# Design review: a minibinder against a DUF192 domain-containing protein

The target was a DUF192 domain-containing protein from a Patescibacteria bacterium.

Target sequence: MKKYLLSFLALSIIGLVGCSPRDVESIDEETLKGSGMDMISLVSPNNKIRKLAVEIADTPNERIQGLMFRKELKENQGMLFVFTQPQVLSFWMKNTLIPLDIIFFDANKEFVSAMTMQPCEADPCPSYKSERATVYALEVGEGFIERNGVARGWKLGN

Starting binder: QANIEELMDVIENFLEVLKELGMDKKSIRRTIESIFERIVMMYGLNEDERRRLREFMERKLEEVLQ

Predicted complex (target, then binder):
Amino acid sequence: MKKYLLSFLALSIIGLVGCSPRDVESIDEETLKGSGMDMISLVSPNNKIRKLAVEIADTPNERIQGLMFRKELKENQGMLFVFTQPQVLSFWMKNTLIPLDIIFFDANKEFVSAMTMQPCEADPCPSYKSERATVYALEVGEGFIERNGVARGWKLGN
Amino acid sequence: QANIEELMDVIENFLEVLKELGMDKKSIRRTIESIFERIVMMYGLNEDERRRLREFMERKLEEVLQ
Repeated sequence: MKKYLLSFLALSIIGLVGCSPRDVESIDEETLKGSGMDMISLVSPNNKIRKLAVEIADTPNERIQGLMFRKELKENQGMLFVFTQPQVLSFWMKNTLIPLDIIFFDANKEFVSAMTMQPCEADPCPSYKSERATVYALEVGEGFIERNGVARGWKLGN
Repeated sequence: QANIEELMDVIENFLEVLKELGMDKKSIRRTIESIFERIVMMYGLNEDERRRLREFMERKLEEVLQ
């Protein structure tokens, strides 16, 4: 556990050293293997599929670390937060250096709510909460929601 | 949901990382205070849980900053 945290945090702090595996325009599943990222899908109400390479945050250490201190995030990259019990999720942008979009999904992987979050360097920092109980939160670069039209009726795939 | 003992482990792990990164004492304290507040917010800690976690954090912080 302590070893994984040290590795995880160190990567986050040094993120500008080209830790991203690939440019977003041609994501290939074989290239993603060994990068520490998983491929996930978002599915529109008319069954169009949007693929993303994400880091999974499913331990307390990973969820608390989040994308803090990251200086960039590629267009088709993000972080998927996974919780074990449905709850109103609350996120905070203190020490997060880049603006992010966040998309919340419930235990049935159905869209709940989404919003844009801005960096915050000085208190007080606003909290960003899901509209209702959720299990998944997807953080992506600012503008993703608008560019793709992510809204009610969308689902987290796989 | 994480229990209070898991969150105490989170605090300790972050402190070890901050120390290994060679951060000065003021920066370590400022950063761990921010981590503490993030935990409180993300997990919705009640006053008793908040107090217990803070007491643990202060004890560990003193150990690390000696």

All structures and binding effects described here came from computational prediction rather than measurement.

## The target's N-terminal helix and the patch around R63 and I64

Round 1 made E16R+V17T in the binder's first helix, where E16 had rested against target K2 and V17 against target L5, L6 and L9. All told, the variant was predicted to bind about as well as the starting design, which remained the parent. Neither new side chain kept a consistent contact, suggesting that the original contacts at this edge contributed little.

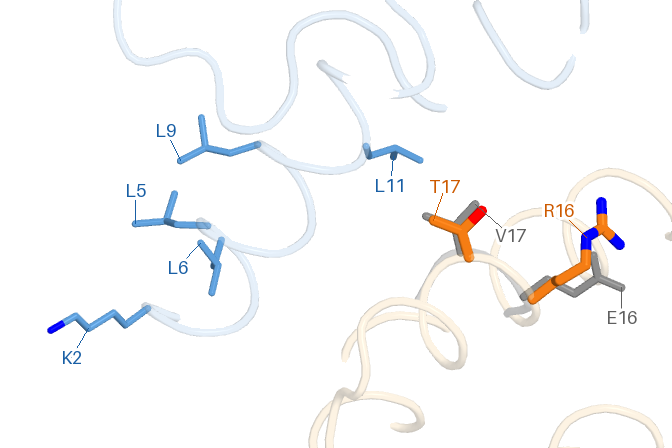
E16R+V17T near target K2, L5, L6 and L9, with old side chains in gray, new ones in orange and target residues in blue. Only one of the repeated predictions is pictured each time, with dashes for its possible hydrogen bonds; only those that persist from model to model count as bonds in the text.

Round 2 introduced M42I+Y43I in the second helix. Binder M42 had nestled among target R63, I64, F83 and F91, while Y43 had hydrogen-bonded to R63 and leaned on I64. The computed verdict was strongly destabilizing for binding, and the pair was dropped. The variant could not be placed reliably on the target. Isoleucine lacks both methionine's flexible reach and tyrosine's hydroxyl, and either loss could have mattered.

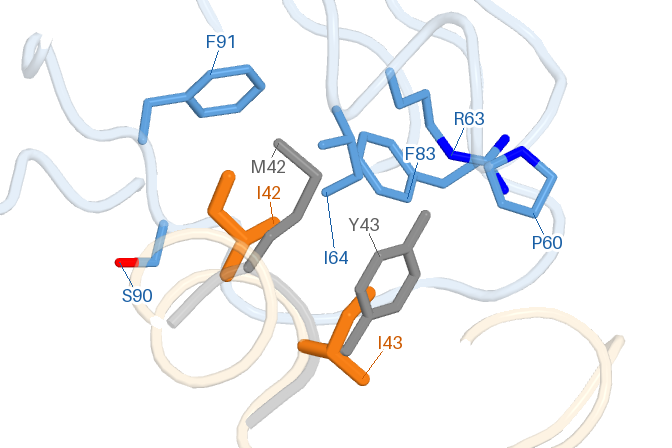
M42I+Y43I laid onto the parent's pose, beside target R63, I64, F83 and F91.

Round 3, S34G+Y43F, changed two hydrogen-bonding binder residues: S34 had bonded to target N95, and Y43 to target R63. Against the parent, the computed outcome was sharply negative, and neither mutation was kept. No dependable binding pose emerged. Both mutations removed a hydroxyl, and glycine also tends to loosen a helix, so the cause could not be narrowed to one position.

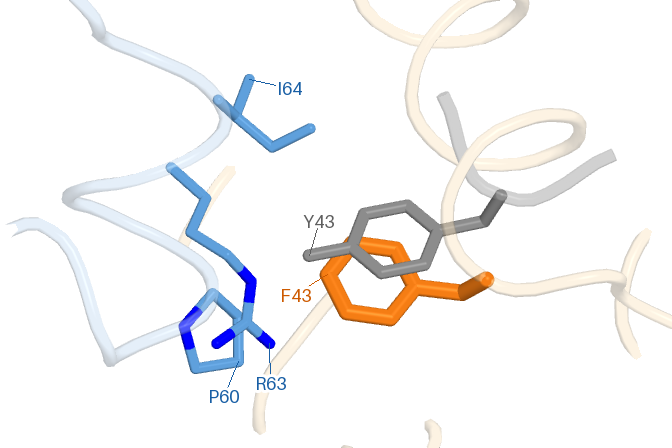
Y43F with target P60, R63 and I64.

## Around target F69, W92 and L6

Round 4 tried T31L alone, at a second-helix position where threonine had made no lasting contact with the target. The model indicated a much stronger interface, and this variant became the parent. L31 settled against target F69, and binder F14 gained contact with target M68, although hydrogen bonds from binder Q1 to target T84 and from binder R38 to the target K94 backbone disappeared. The longer, nonpolar leucine probably covered an aromatic surface that threonine had left unused.

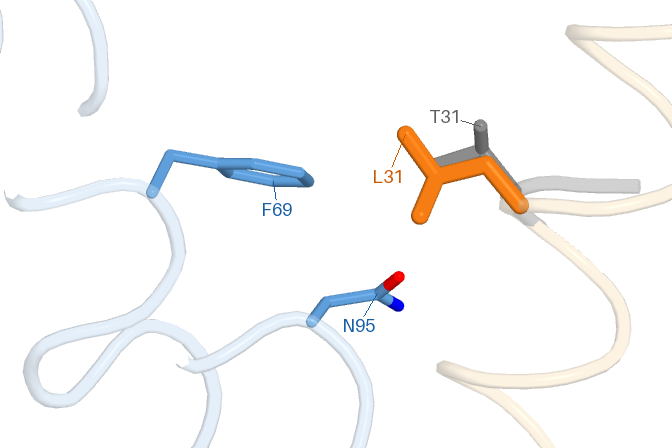
T31L with target F69 and N95.

Round 5 combined L31I+E37R. Binder L31 had lain against target F69, and E37 against target W92. The variant was predicted to be a far weaker binder than the parent and was discarded. I31 only grazed F69. R37 stayed on W92 and formed a salt bridge with target D123, but brought its positive charge close to target K94. Poorer packing by the β-branched isoleucine, charge repulsion or both may have outweighed the new bridge.

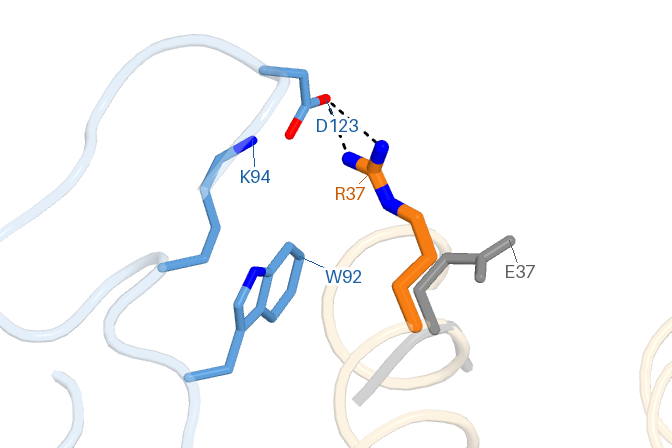
E37R with target W92, K94 and D123.

Round 6 made E37Y, replacing the binder glutamate that lay on target W92. Overall, predicted binding hardly changed, and the parent stayed. Tyrosine also rested on W92. Binder R38 traded a hydrogen bond to the backbone of target I64 for one to that of K94, and binder M41 lost touch with target S90 and S127. An aromatic ring at 37 was apparently no guarantee of a gain.

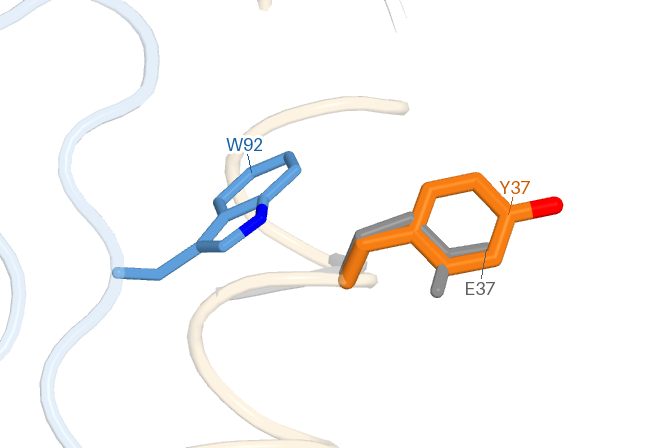
E37Y beside target W92, with the parent laid onto the new pose.

Round 7 shortened binder V17, then in contact with target L6, through V17A. The prediction was neutral for binding, and the mutation was not adopted. Alanine only brushed target L6 and L9, while binder E16 gained a salt bridge with target K2 and binder E20 reached L6. Either these neighbors compensated or, as round 1 had suggested, the valine contributed little.

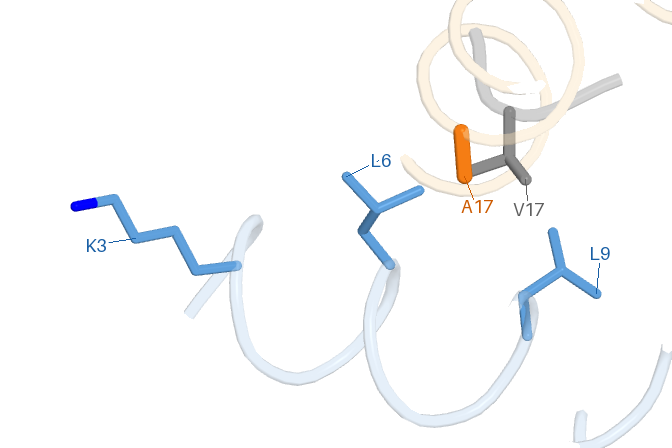
V17A with target K3, L6 and L9.

Round 8 tested L31M at the binder leucine covering target F69. Computed binding was essentially flat relative to the parent, so leucine stayed. Methionine maintained the F69 contact. Taken with the threonine and isoleucine variants, this suggested that the position suited a nonpolar side chain with good reach and no branch next to the backbone.

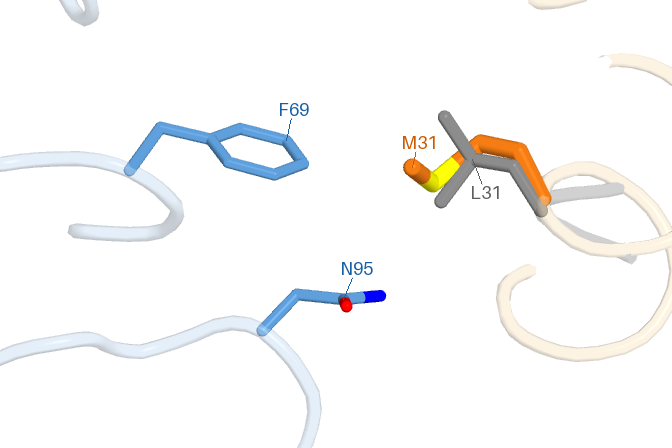
L31M with target F69 and N95.

## The central hydrophobic patch and the flanking lysines

Round 9 made M42D, where the binder methionine had sat among target R63, I64, F83 and F91. The model showed a severely weakened interface, and the mutation was rejected. With no trustworthy pose, the new contacts were unknown. A short, charged side chain is costly to bury against isoleucine and phenylalanines, and nearby R63 apparently did not compensate. Unlike round 2, this result isolated position 42 as sensitive.

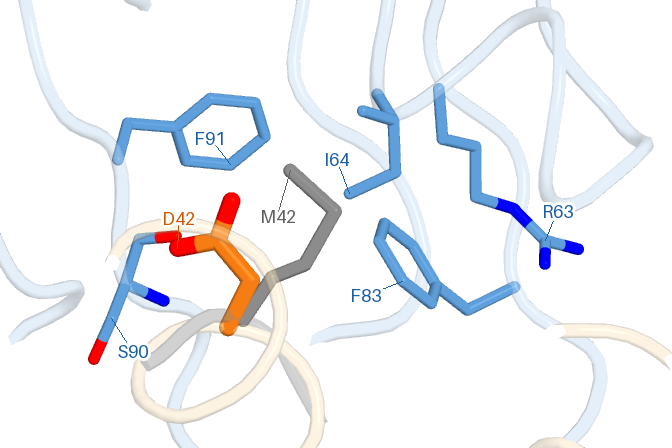
M42D laid onto the parent's pose, among target R63, I64, F83 and F91.

Round 10 placed an aspartate in each contacting helix with N13D+S34D. Binder N13 had touched target K2 and hydrogen-bonded to N61, while binder S34 had touched target K94 and hydrogen-bonded to N95. The variant was predicted to be a stronger binder and became the parent. Both aspartates preserved those contacts and added salt bridges, D13 with K2 and D34 with K94. Pairing with the lysines without giving up hydrogen bonds probably helped, even though D34 lay near the like-charged target D123. Neither mutation was tested alone.

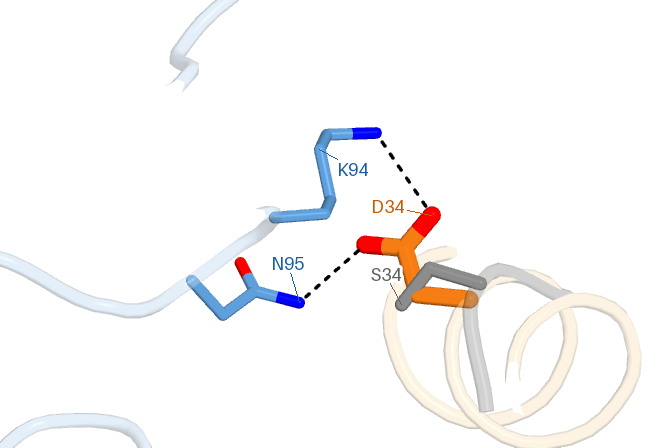
S34D with target K94 and N95.

Round 11 applied V17S+E20Y to the binder's first helix. V17 had contacted target L6, whereas E20 had no regular partner in this parent. On balance, the variant was expected to bind more weakly, and it was set aside. S17 skimmed target L5, L6 and L9, Y20 met L6, and binder L21 reached L9, but binder D13 lost its hydrogen bond to target N61. That loss, or a polar serine facing leucines, may have cost more than the added packing returned.

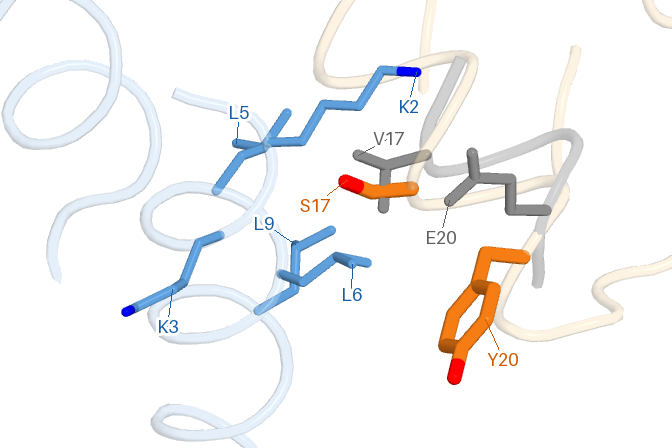
V17S+E20Y with target K2, L5, L6 and L9.

Round 12 paired V10F+R38L. Binder V10 had fitted against target P60, N61 and I64, and binder R38 had lain against target I64 and W92 while hydrogen-bonding to the backbone of each. The pair was computed to be highly destabilizing for binding and went no further. Its position on the target was uncertain. Phenylalanine may have crowded a valine-sized space, and a leucine side chain cannot donate arginine's hydrogen bonds, but the two effects could not be separated.

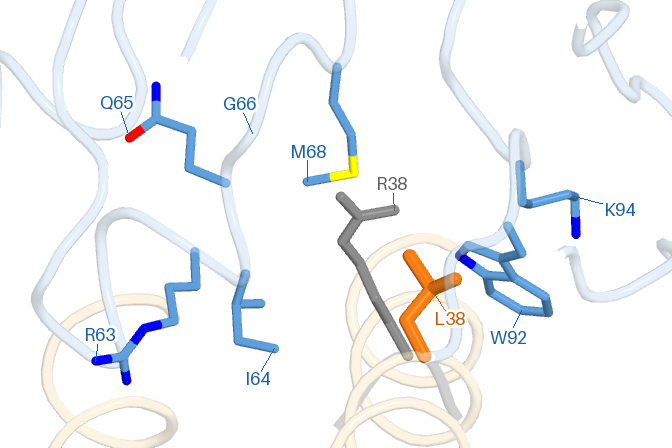
R38L laid onto the parent's pose, near target I64, M68, W92 and K94.

## Target P60, W92 and the periphery

Round 13 made A2P+E37F. A2, in the binder's N-terminal loop, had scarcely reached target P60, and binder E37 had rested on target W92. The computed comparison with the parent was positive for binding, and both mutations were carried forward. P2 sat against P60, F37 lay on W92, and binder I35 gained contact with target I64 and M68. Broader nonpolar packing was a plausible cause. Since tyrosine at 37 had been neutral and proline was never tried alone, neither mutation could take the credit.

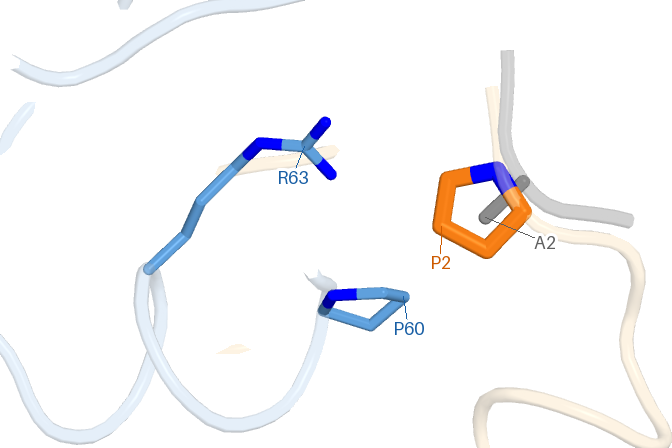
A2P with target P60 and R63.

Round 14 introduced V17A+M41L. Binder V17 had touched target L6 and L9, and binder M41 had touched target W92. In the model, the interface remained about as strong, and the parent was retained. A17 still met L6 and L41 still met W92, so both replacements seemed to supply enough nonpolar contact.

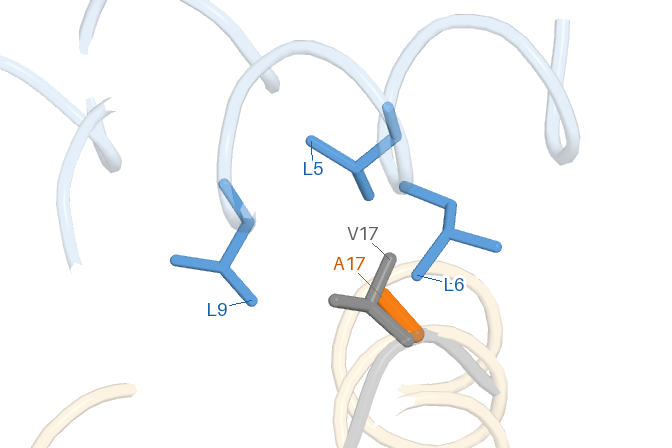
V17A with target L5, L6 and L9.

Round 15 tried I35V+F37D in the binder's second helix, where I35 had pressed against target I64 and M68, and F37 against target W92. The variant was a weaker predicted binder than the parent and was not kept. V35 lost M68 and hardly reached I64. D37 stayed beside W92, but binder R38 lost its hydrogen bond to that residue's backbone, and binder F14 and L21 parted from target L9 and A10, respectively. Together, the smaller side chains probably loosened the packing of both helices on the target.

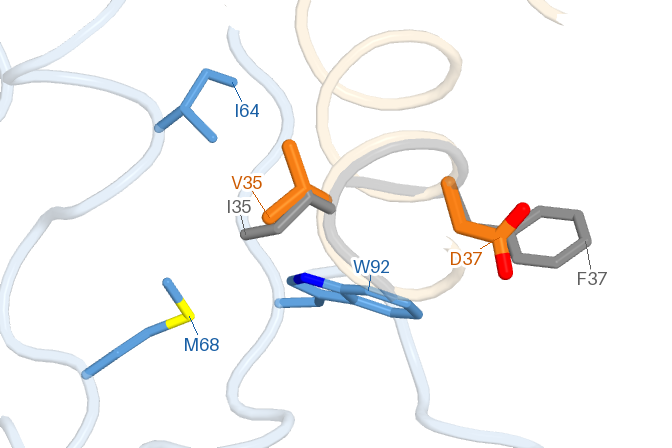
I35V+F37D with target I64, M68 and W92.

Round 16 reversed a charge in the binder's third helix with E62R, where glutamate had held no persistent target contact. All told, the variant was predicted to bind much like the parent, which stayed in place. Arginine found no steady partner either, consistent with a position outside the interface.

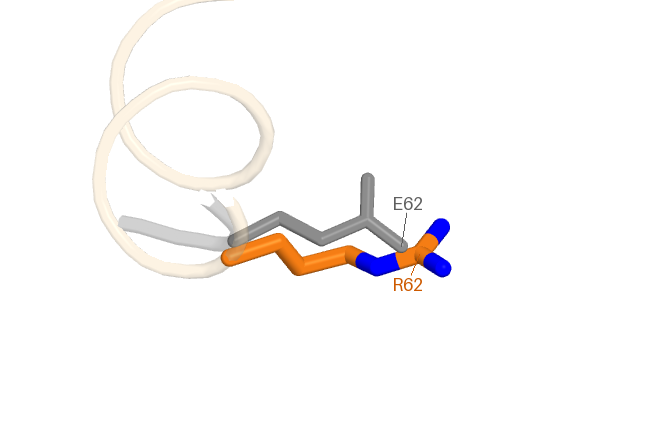
E62R, with no target residue close enough to be drawn.

## The interface as a whole

The best design came from round 13 and carried A2P+N13D+T31L+S34D+E37F. It was predicted to bind far better than the starting design, with a confidently modelled interface.

Final binder: QPNIEELMDVIEDFLEVLKELGMDKKSIRRLIEDIFFRIVMMYGLNEDERRRLREFMERKLEEVLQ

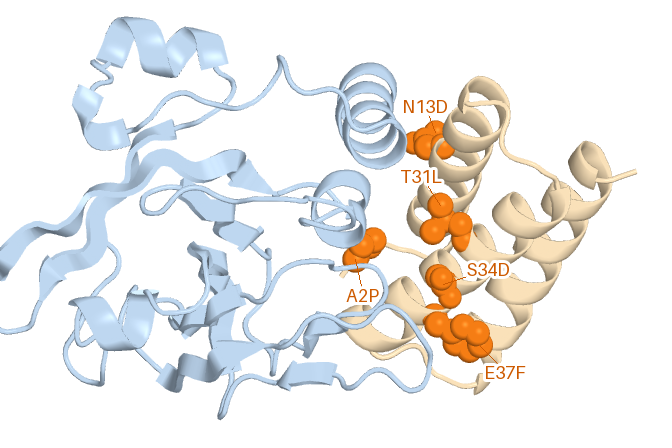
The final complex, with the target in pale blue, the binder in pale orange and side chains that differ from the start as orange spheres.

The predictions favored a nonpolar core around target I64, formed by binder V10, F14, I35, I39 and M42. Alongside it, binder R38 hydrogen-bonded to the target backbone at W92 and K94, and binder Y43 to target R63. The clearest single-position evidence supported leucine or methionine at binder 31 to reach target F69, and methionine over aspartate at 42. Support for keeping V10, I35, R38 and Y43 came only from paired mutations, and F14 and I39 were never varied.

Around that core, the predictions favored aspartates at binder 13 and 34, facing target K2 and K94, although only the K94 salt bridge persisted in the final model. They also favored proline at 2 together with phenylalanine at 37, against target P60 and W92. Binder positions 16, 17, 41 and 62 tolerated some substitutions without gaining from them.

The predictions argued against aspartate in the hydrophobic site at binder 42. With less certainty about individual causes, they also disfavored combinations that put β-branched residues at 31 or 42, added bulk at 10, shortened 35 and 37, joined serine at 17 with tyrosine at 20, placed a positive charge beside target K94, or removed the hydrogen-bonding groups at binder 34, 38 and 43.